# Tuning a nanobody against the Actinomycetes mini-circle protein

The target, mini-circle protein: MHRREDRPVNELENLRRWLDDLRATVERKADGLTAEQLAARSTPPSSLSILGLVRHLAQMEHYWFVLTLSRADEPQLYVADGDWDAQFRDAVADQAVVDEAFETWRAVRVRADAVLDRLEPGDLEFVWDADDRTGSVRGALTQVLYEYARHAGHLDLLREAIDGQTGE

The starting nanobody: QVQLVESGGGVVQPGRSLRLSCAASGFTFERYNSGWYRQAPGKQRELVASIFVVLDTINYADSVKGRFTISRDNSKNTMYLQMNSLKPEDTAVYYCATLITVGDTAYYYWGQGTQVTVSS

The predicted pose of the binder on its target:
């Protein structure tokens, strides 16, 4: 990789670039797989699947950016009545379920970006709960990055178990 | 010079109301994120209510939801906290604060506080 001209990058822009890179990683790790492969719990005894993680990451972007940061009055996506397990349990090998999950995840990313586009760099300092590390703009954005980074590692192993693909 | 001056505190009986005011100079509430915070003796300072200007959102601590209302009058450059149905647990020093942008970051600026005491 050759060096390009560097410009100063503020913290908000840097965090958003990481988010975009991680979203692209999820796209790559799911690419070219059948509904059966996407729903496969390919690393037993874990109940994780690529499809379940896509549903979970859509839920995380929606919860933090749409519900929490922008205060939208909407229901959660894949969690009802505190049942977080439904994200994974309902990630079944059915093309309609697969299509819905990816359509929803991609739509949530657009909505999240619309919220993030309104922020100024200094808004990262805004705090609504000083006793909660996710009670600030920086905290909420960092929490979503944490979710993506942690689960990107899970996706690496799930994909490798399915067809031997490695790498980022 | 940034200044925040709270007023309207006092001693009141439970169930009564108070309205706090925060007059600002050196910046405008219309542009910057602001809020009300409180600190009871021996406790950490906590958020009571805040306005996030860019997203036009308001947040309240669970303990005050439905009883307190944050508002502002941009023509007077003043932020308010209407406190209804006051309880002894609301006794604290109340501060207004504003997050003001300097370059690519921002800093909170605090008023000196106003005492609210709720007792019979």
């Amino acid at each position: 990789m050759h060096r390009r001209e560097d410009r100063p990058v503020n913290e908000l822009e840097n965090l958003r670039r990481w988010l975009d890179d991680l979203r692209a990683t999820v796209e790559r790790k799911a690419d070219g797989l059948t509904a059966e492969q996407l729903a496969a719990r390919s690393t037993p005894p874990s109940s994780l699947s690529i499809l379940g993680l896509v549903r979970h990451l859509a839920q995380m972007e929606h919860y933090w950016f749409v519900l929490t940061l922008s205060r939208a009055d909407e229901p959660q996506l894949y969690v009802a009545d505190g049942d977080w397990d439904a994200q994974f349990r309902d990630a079944v090998a059915d093309q309609a379920v697969v299509d819905e999950a990816f359509e929803t995840w991609r739509a949530v990313r657009v909505r999240a970006d619309a919220v993030l586009d309104r922020l100024e760099p200094g808004d990262l300092e805004f705090v609504w709960d000083a006793d909660d590390r996710t009670g600030s703009v920086r905290g909420a954005l960092t929490q979503v990055l944490y979710e993506y980074a942690r689960h990107a590692g899970h996706l690496d192993l799930l994909r490798e178990a399915i067809d031997g693909q490695t790498g980022e | 010079q940034v200044q925040l001056v709270e007023s309207g505190g006092g001693v009141v009986q439970p169930g009564r109301s108070l309205r706090l005011s925060c007059a600002a100079s050196g910046f405008t509430f219309e542009r910057y994120n602001s809020g009300w915070y409180r600190q009871a003796p021996g406790k950490q300072r906590e958020l009571v209510a805040s306005i996030f200007v860019v997203l036009d959102t308001i947040n309240y601590a669970d303990s005050v939801k439905g009883r307190f209302t944050i508002s502002r009058d941009n023509s007077k450059n003043t932020m308010y906290l209407q406190m209804n149905s006051l309880k002894p647990e609301d006794t604290a020093v109340y501060y207004c604060a504003t997050l003001i942008t300097v370059g690519d970051t921002a800093y909170y600026y605090w008023g000196q506080g106003t005492q609210v005491t709720v007792s019979s």

The site centred on target residues V115 to W128, where greasy L119, F126 and W128 mixed with positive R118 and negative E120, D123 and E125. Target L69 to R71 lay alongside. The nanobody met this surface mainly through its binding loops, CDR1, CDR2 and CDR3. Numbering runs sequentially along each chain, without an antibody scheme.

All structures and effects here are computed predictions, plausible but untested by experiment.

## Round 1: F52->I and A106->S

In CDR2, F52 lay against target L119, D123, F126 and V137, while A106 in CDR3 touched target G122 and E125. Mutating both was predicted to diminish binding. The model could not place the variant reliably, and neither mutation could be blamed alone.

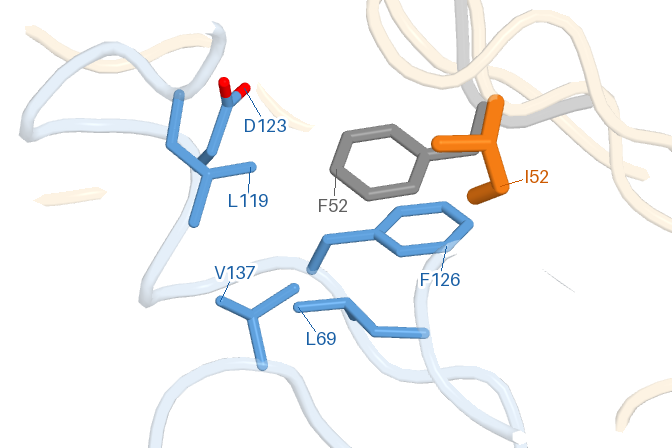
F52->I overlaid on the earlier pose, with the old side chain gray, the new one orange and target residues, including L119 and F126, blue. These views use one predicted model apiece and draw its polar contacts as dashes; the text goes by what most predictions agree on, which may be fewer bonds.

## Round 2: L99->Q

L99 in CDR3 rested on target E125 and F126. Glutamine there was expected to hurt. No dependable binding position emerged, perhaps because a polar amide made a poor partner for the F126 ring.

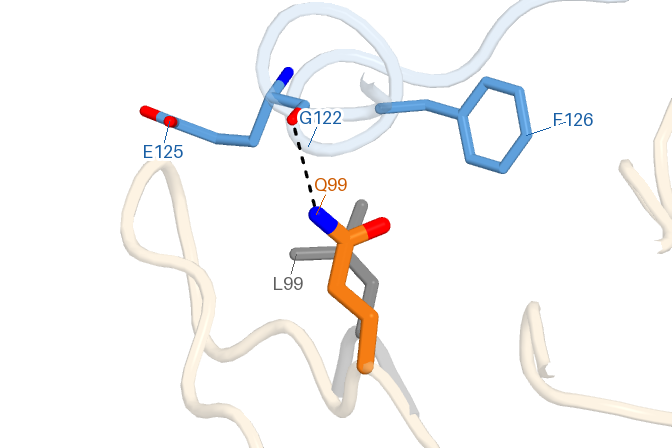
L99->Q beside target G122, E125 and F126.

## Round 3: T57->V

T57 in CDR2 touched target S70 and R71. Valine was predicted to boost binding, and this became the best design so far. It kept both contacts, while binder D56 gained a salt bridge to target R118. Trading a hydroxyl for a methyl may have improved packing and settled the loop.

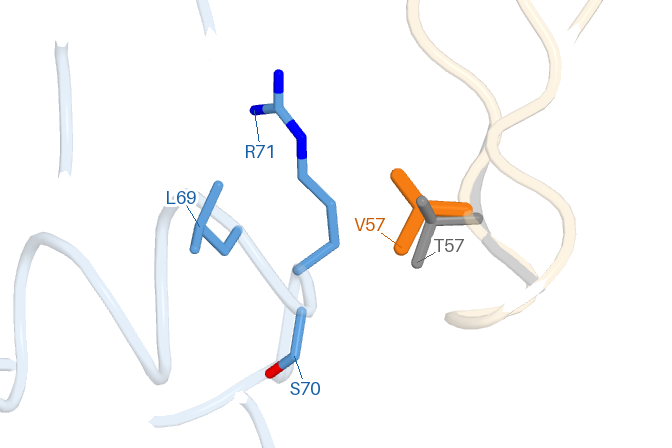
T57->V with target L69, S70 and R71.

## Round 4: F52->L

This mutation replaced the ring that met target L119, D123, F126 and V137. Predicted binding fell sharply, and the nanobody's placement became uncertain. The smaller leucine probably gave up packing that this version of the loop could not spare.

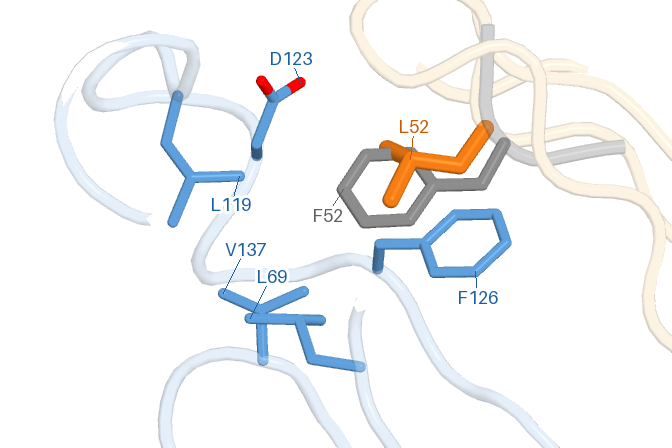
F52->L among target L119, D123, F126 and V137.

## Round 5: V57->T and L99->F

Binder V57, against target S70 and R71, reverted to threonine, while L99, against target E125 and F126, became phenylalanine. The pair was expected to hurt badly, and no clear complex formed. Since the starting design had docked with threonine, crowding by the new ring was the likelier main cause.

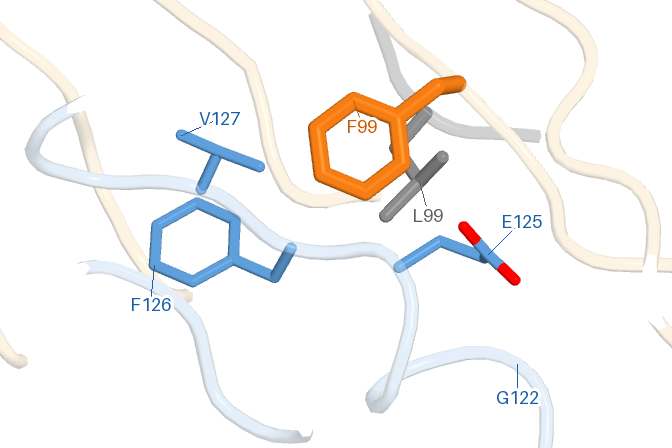
L99->F overlaid on the earlier pose, near target E125, F126 and V127.

## Round 6: N33->W

N33 in CDR1 hydrogen-bonded to target D123 and leaned on F126. Tryptophan was predicted to diminish binding greatly. The model found no convincing fit, suggesting too little room for a double ring.

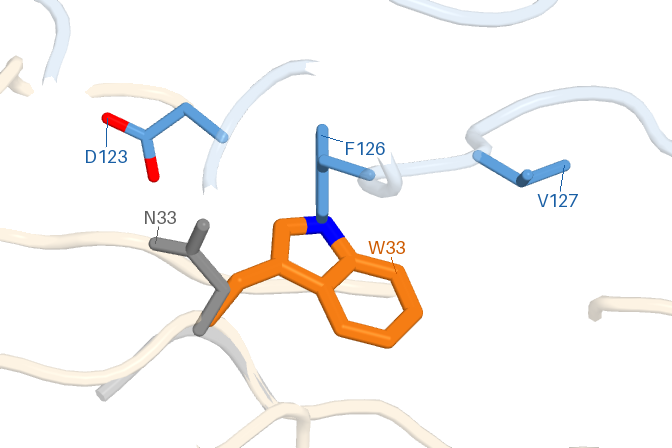
N33->W overlaid on the earlier pose, with target D123, F126 and V127.

## Round 7: A106->S

In the best design so far, A106 touched target G122. Serine, this time alone, was expected to hurt severely. The binding position became unclear, possibly because the added hydroxyl was pressed into a tight spot without a hydrogen-bond partner.

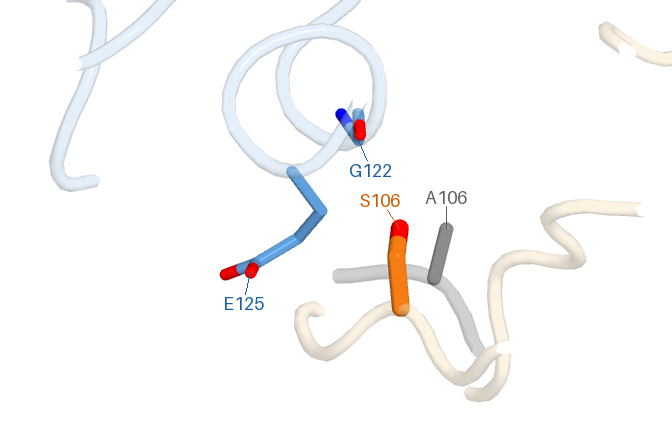
A106->S next to target G122 and E125.

## Round 8: F52->P and V54->S

Binder F52 covered the patch around target L119 and F126, and V54 made a backbone hydrogen bond to target R118. Together, these mutations brought a steep drop in predicted binding and left no reliable pose. Proline could have both removed packing and bent CDR2, though this round did not separate the two changes.

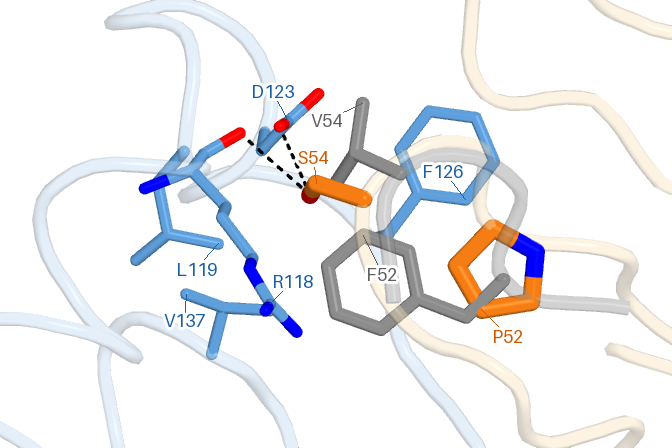
F52->P and V54->S with target R118, L119, D123 and F126.

## Round 9: D104->M

D104 in CDR3 sat against target N10. Methionine was expected to hurt considerably, and the variant could not be docked with confidence. A short polar side chain may suit this spot, but the modest contact did not explain so large a loss.

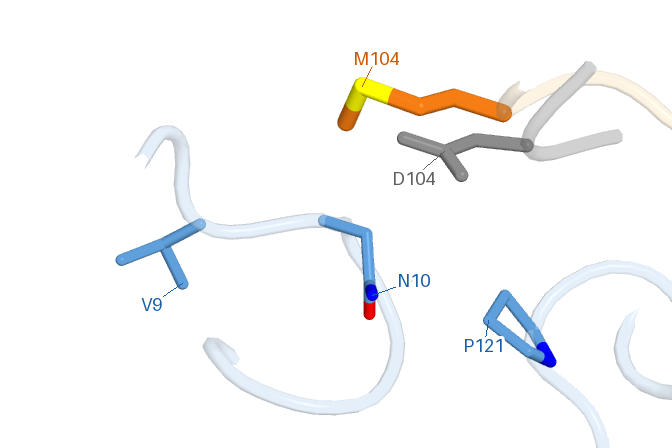
D104->M near target V9, N10 and P121.

## Round 10: A106->I

The binder alanine facing target G122 became isoleucine. This was predicted to diminish binding markedly, and no trustworthy arrangement appeared. Glycine allows a very close approach, so with polar and greasy replacements both faring poorly, size looked like the constraint.

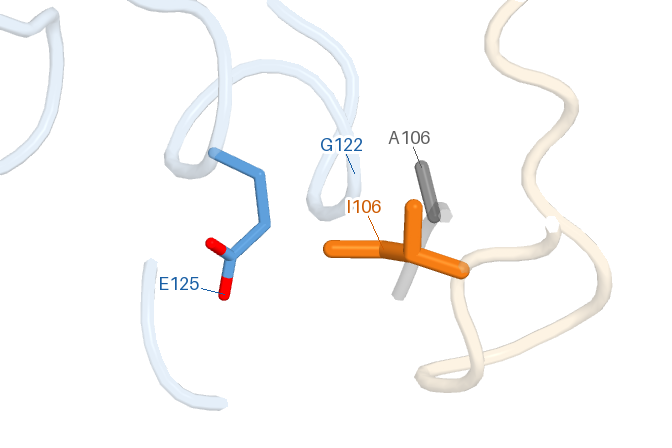
A106->I opposite target G122 and E125.

## Round 11: V54->K

V54 in CDR2 held target R118 through a backbone hydrogen bond. Lysine was predicted to boost binding greatly and was carried forward with V57. The backbone bond survived, and the new side chain lay along target E120, forming a salt bridge. Giving this acidic stretch a polar partner probably drove the gain.

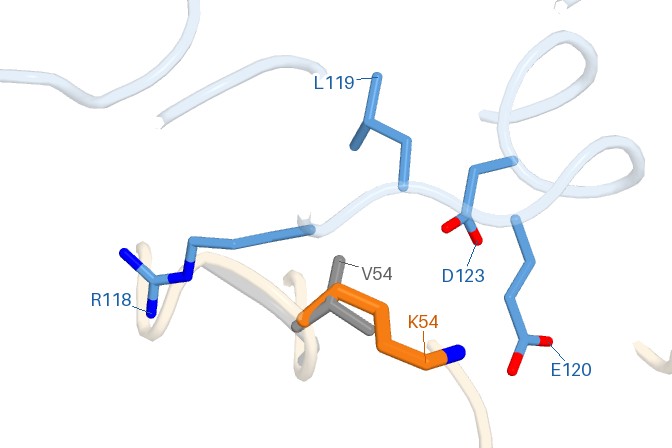
V54->K with target R118, E120 and D123.

## Round 12: T105->S

T105 in CDR3 hydrogen-bonded to target E125. Serine left predicted binding about unchanged, so threonine stayed. The smaller residue only grazed target G122 and E125, which suggested that the hydrogen bond was dispensable.

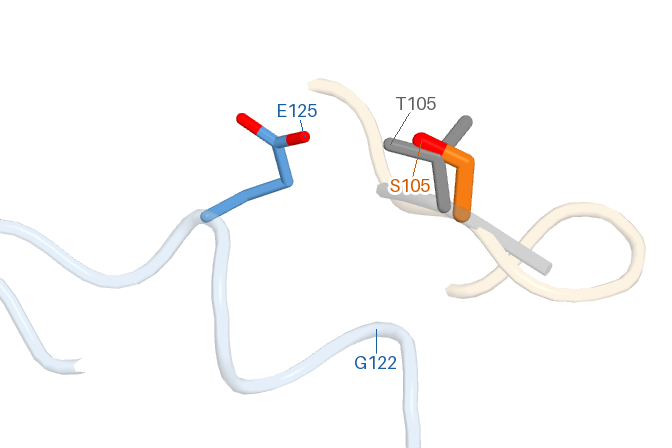
T105->S beside target G122 and E125.

## Round 13: T105->F

The same threonine, still bonded to target E125, became phenylalanine. The swap was expected to hurt substantially. The ring found no lasting target contact, although binder K54 gained packing and a salt bridge with target D123. Since serine was tolerated, bulk or greasiness seemed a likelier cause than the lost bond.

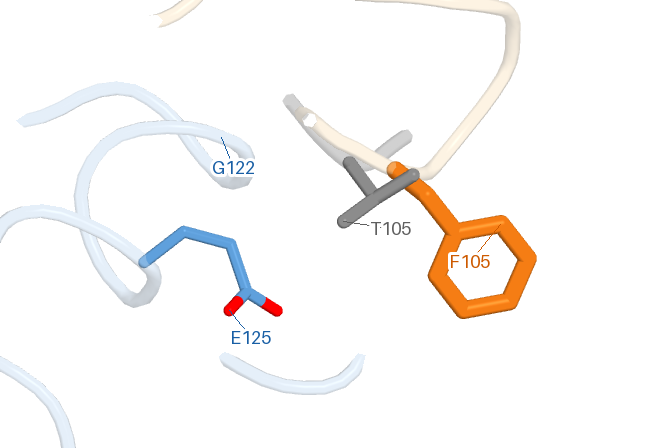
T105->F beside target G122 and E125.

## Round 14: Y108->M

Y108 in CDR3 hydrogen-bonded to the backbone of target V127. With methionine, binding was predicted to diminish steeply, and the model settled on no firm placement. Lacking tyrosine's hydroxyl and ring, methionine presumably could not anchor the loop.

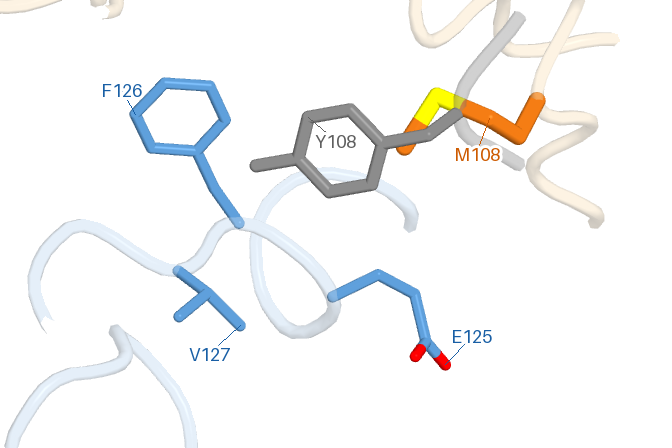
Y108->M near target E125, F126 and V127.

## Round 15: F52->L and K54->S

Binder F52 contacted target L119, D123, F126 and V137, while K54 engaged target R118 and E120. The double mutation was expected to make little difference and was not kept. Leucine reached only D123 and F126. Serine lost the E120 salt bridge but retained the backbone bond to R118 and hydrogen-bonded to D123.

This variant differed from round 4's only in having serine rather than valine at position 54. A polar contact there apparently made leucine affordable, showing how a mutation's cost can depend on its neighbours.

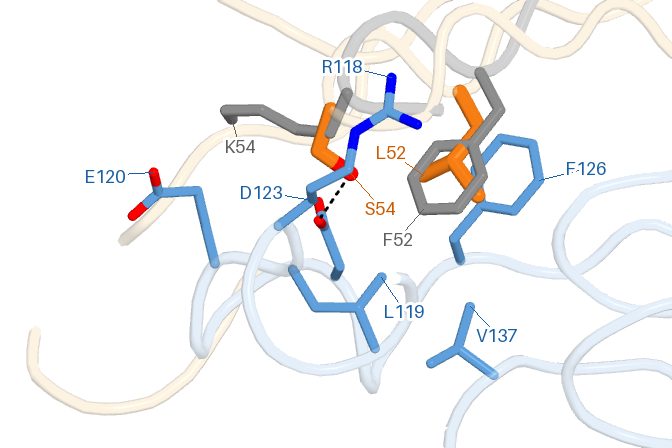
F52->L and K54->S with target R118, E120, D123 and F126.

## Round 16: N33->S and N59->M

Binder N33 hydrogen-bonded to target D123 and touched F126; N59 in CDR2 hydrogen-bonded to target R71 and touched W128. The combination was expected to help, and both mutations were kept.

Both hydrogen bonds disappeared. Serine stayed against F126, methionine spread across R71, F126 and W128, and binder K54 gained a salt bridge to D123. Broader greasy packing or freer access to D123 could explain the gain, but neither mutation was tested alone.

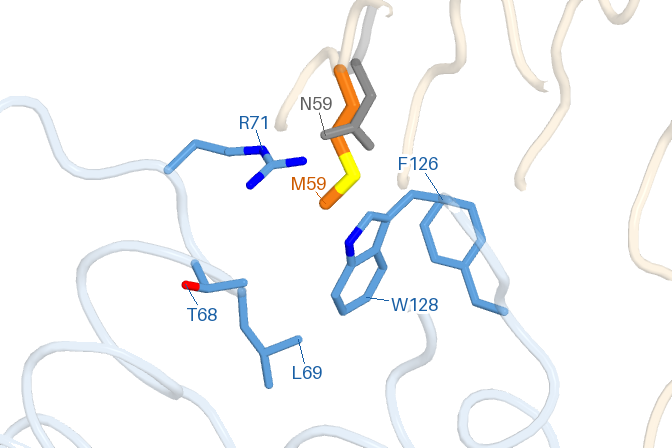
N59->M against target R71, F126 and W128.

## What this target wants

The best design overall carried N33->S, V54->K, T57->V and N59->M, and was predicted to bind far better than the start, with a confidently modelled interface.

Its sequence: QVQLVESGGGVVQPGRSLRLSCAASGFTFERYSSGWYRQAPGKQRELVASIFVKLDVIMYADSVKGRFTISRDNSKNTMYLQMNSLKPEDTAVYYCATLITVGDTAYYYWGQGTQVTVSS

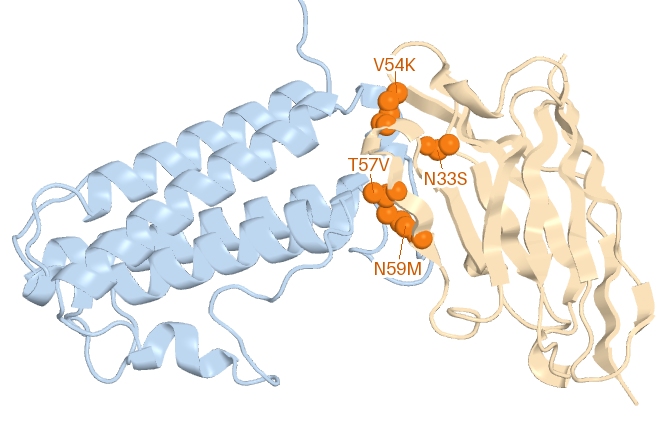
The final complex, with the target pale blue, the binder pale orange and side chains that differ from the start as orange spheres.

The predictions favored hydrophobic cover over target L119, F126 and W128, supplied by binder F52, L55, M59 and L99, with V57 against target S70 and R71. Around that core they favored polar partners: binder K54 for target E120 and D123, binder D56 for target R118, and binder Y108 for the backbone of target V127. Serine also served at position 54 alongside L52.

Elsewhere on the binder, they favored compact residues: serine or asparagine at 33, aspartate at 104, threonine or serine at 105, and alanine at 106. The changes to avoid were large rings at 33, 105 and probably 99, glutamine at 99, methionine at 104 or 108, enlarging A106, and shrinking F52 without a supporting polar contact at 54.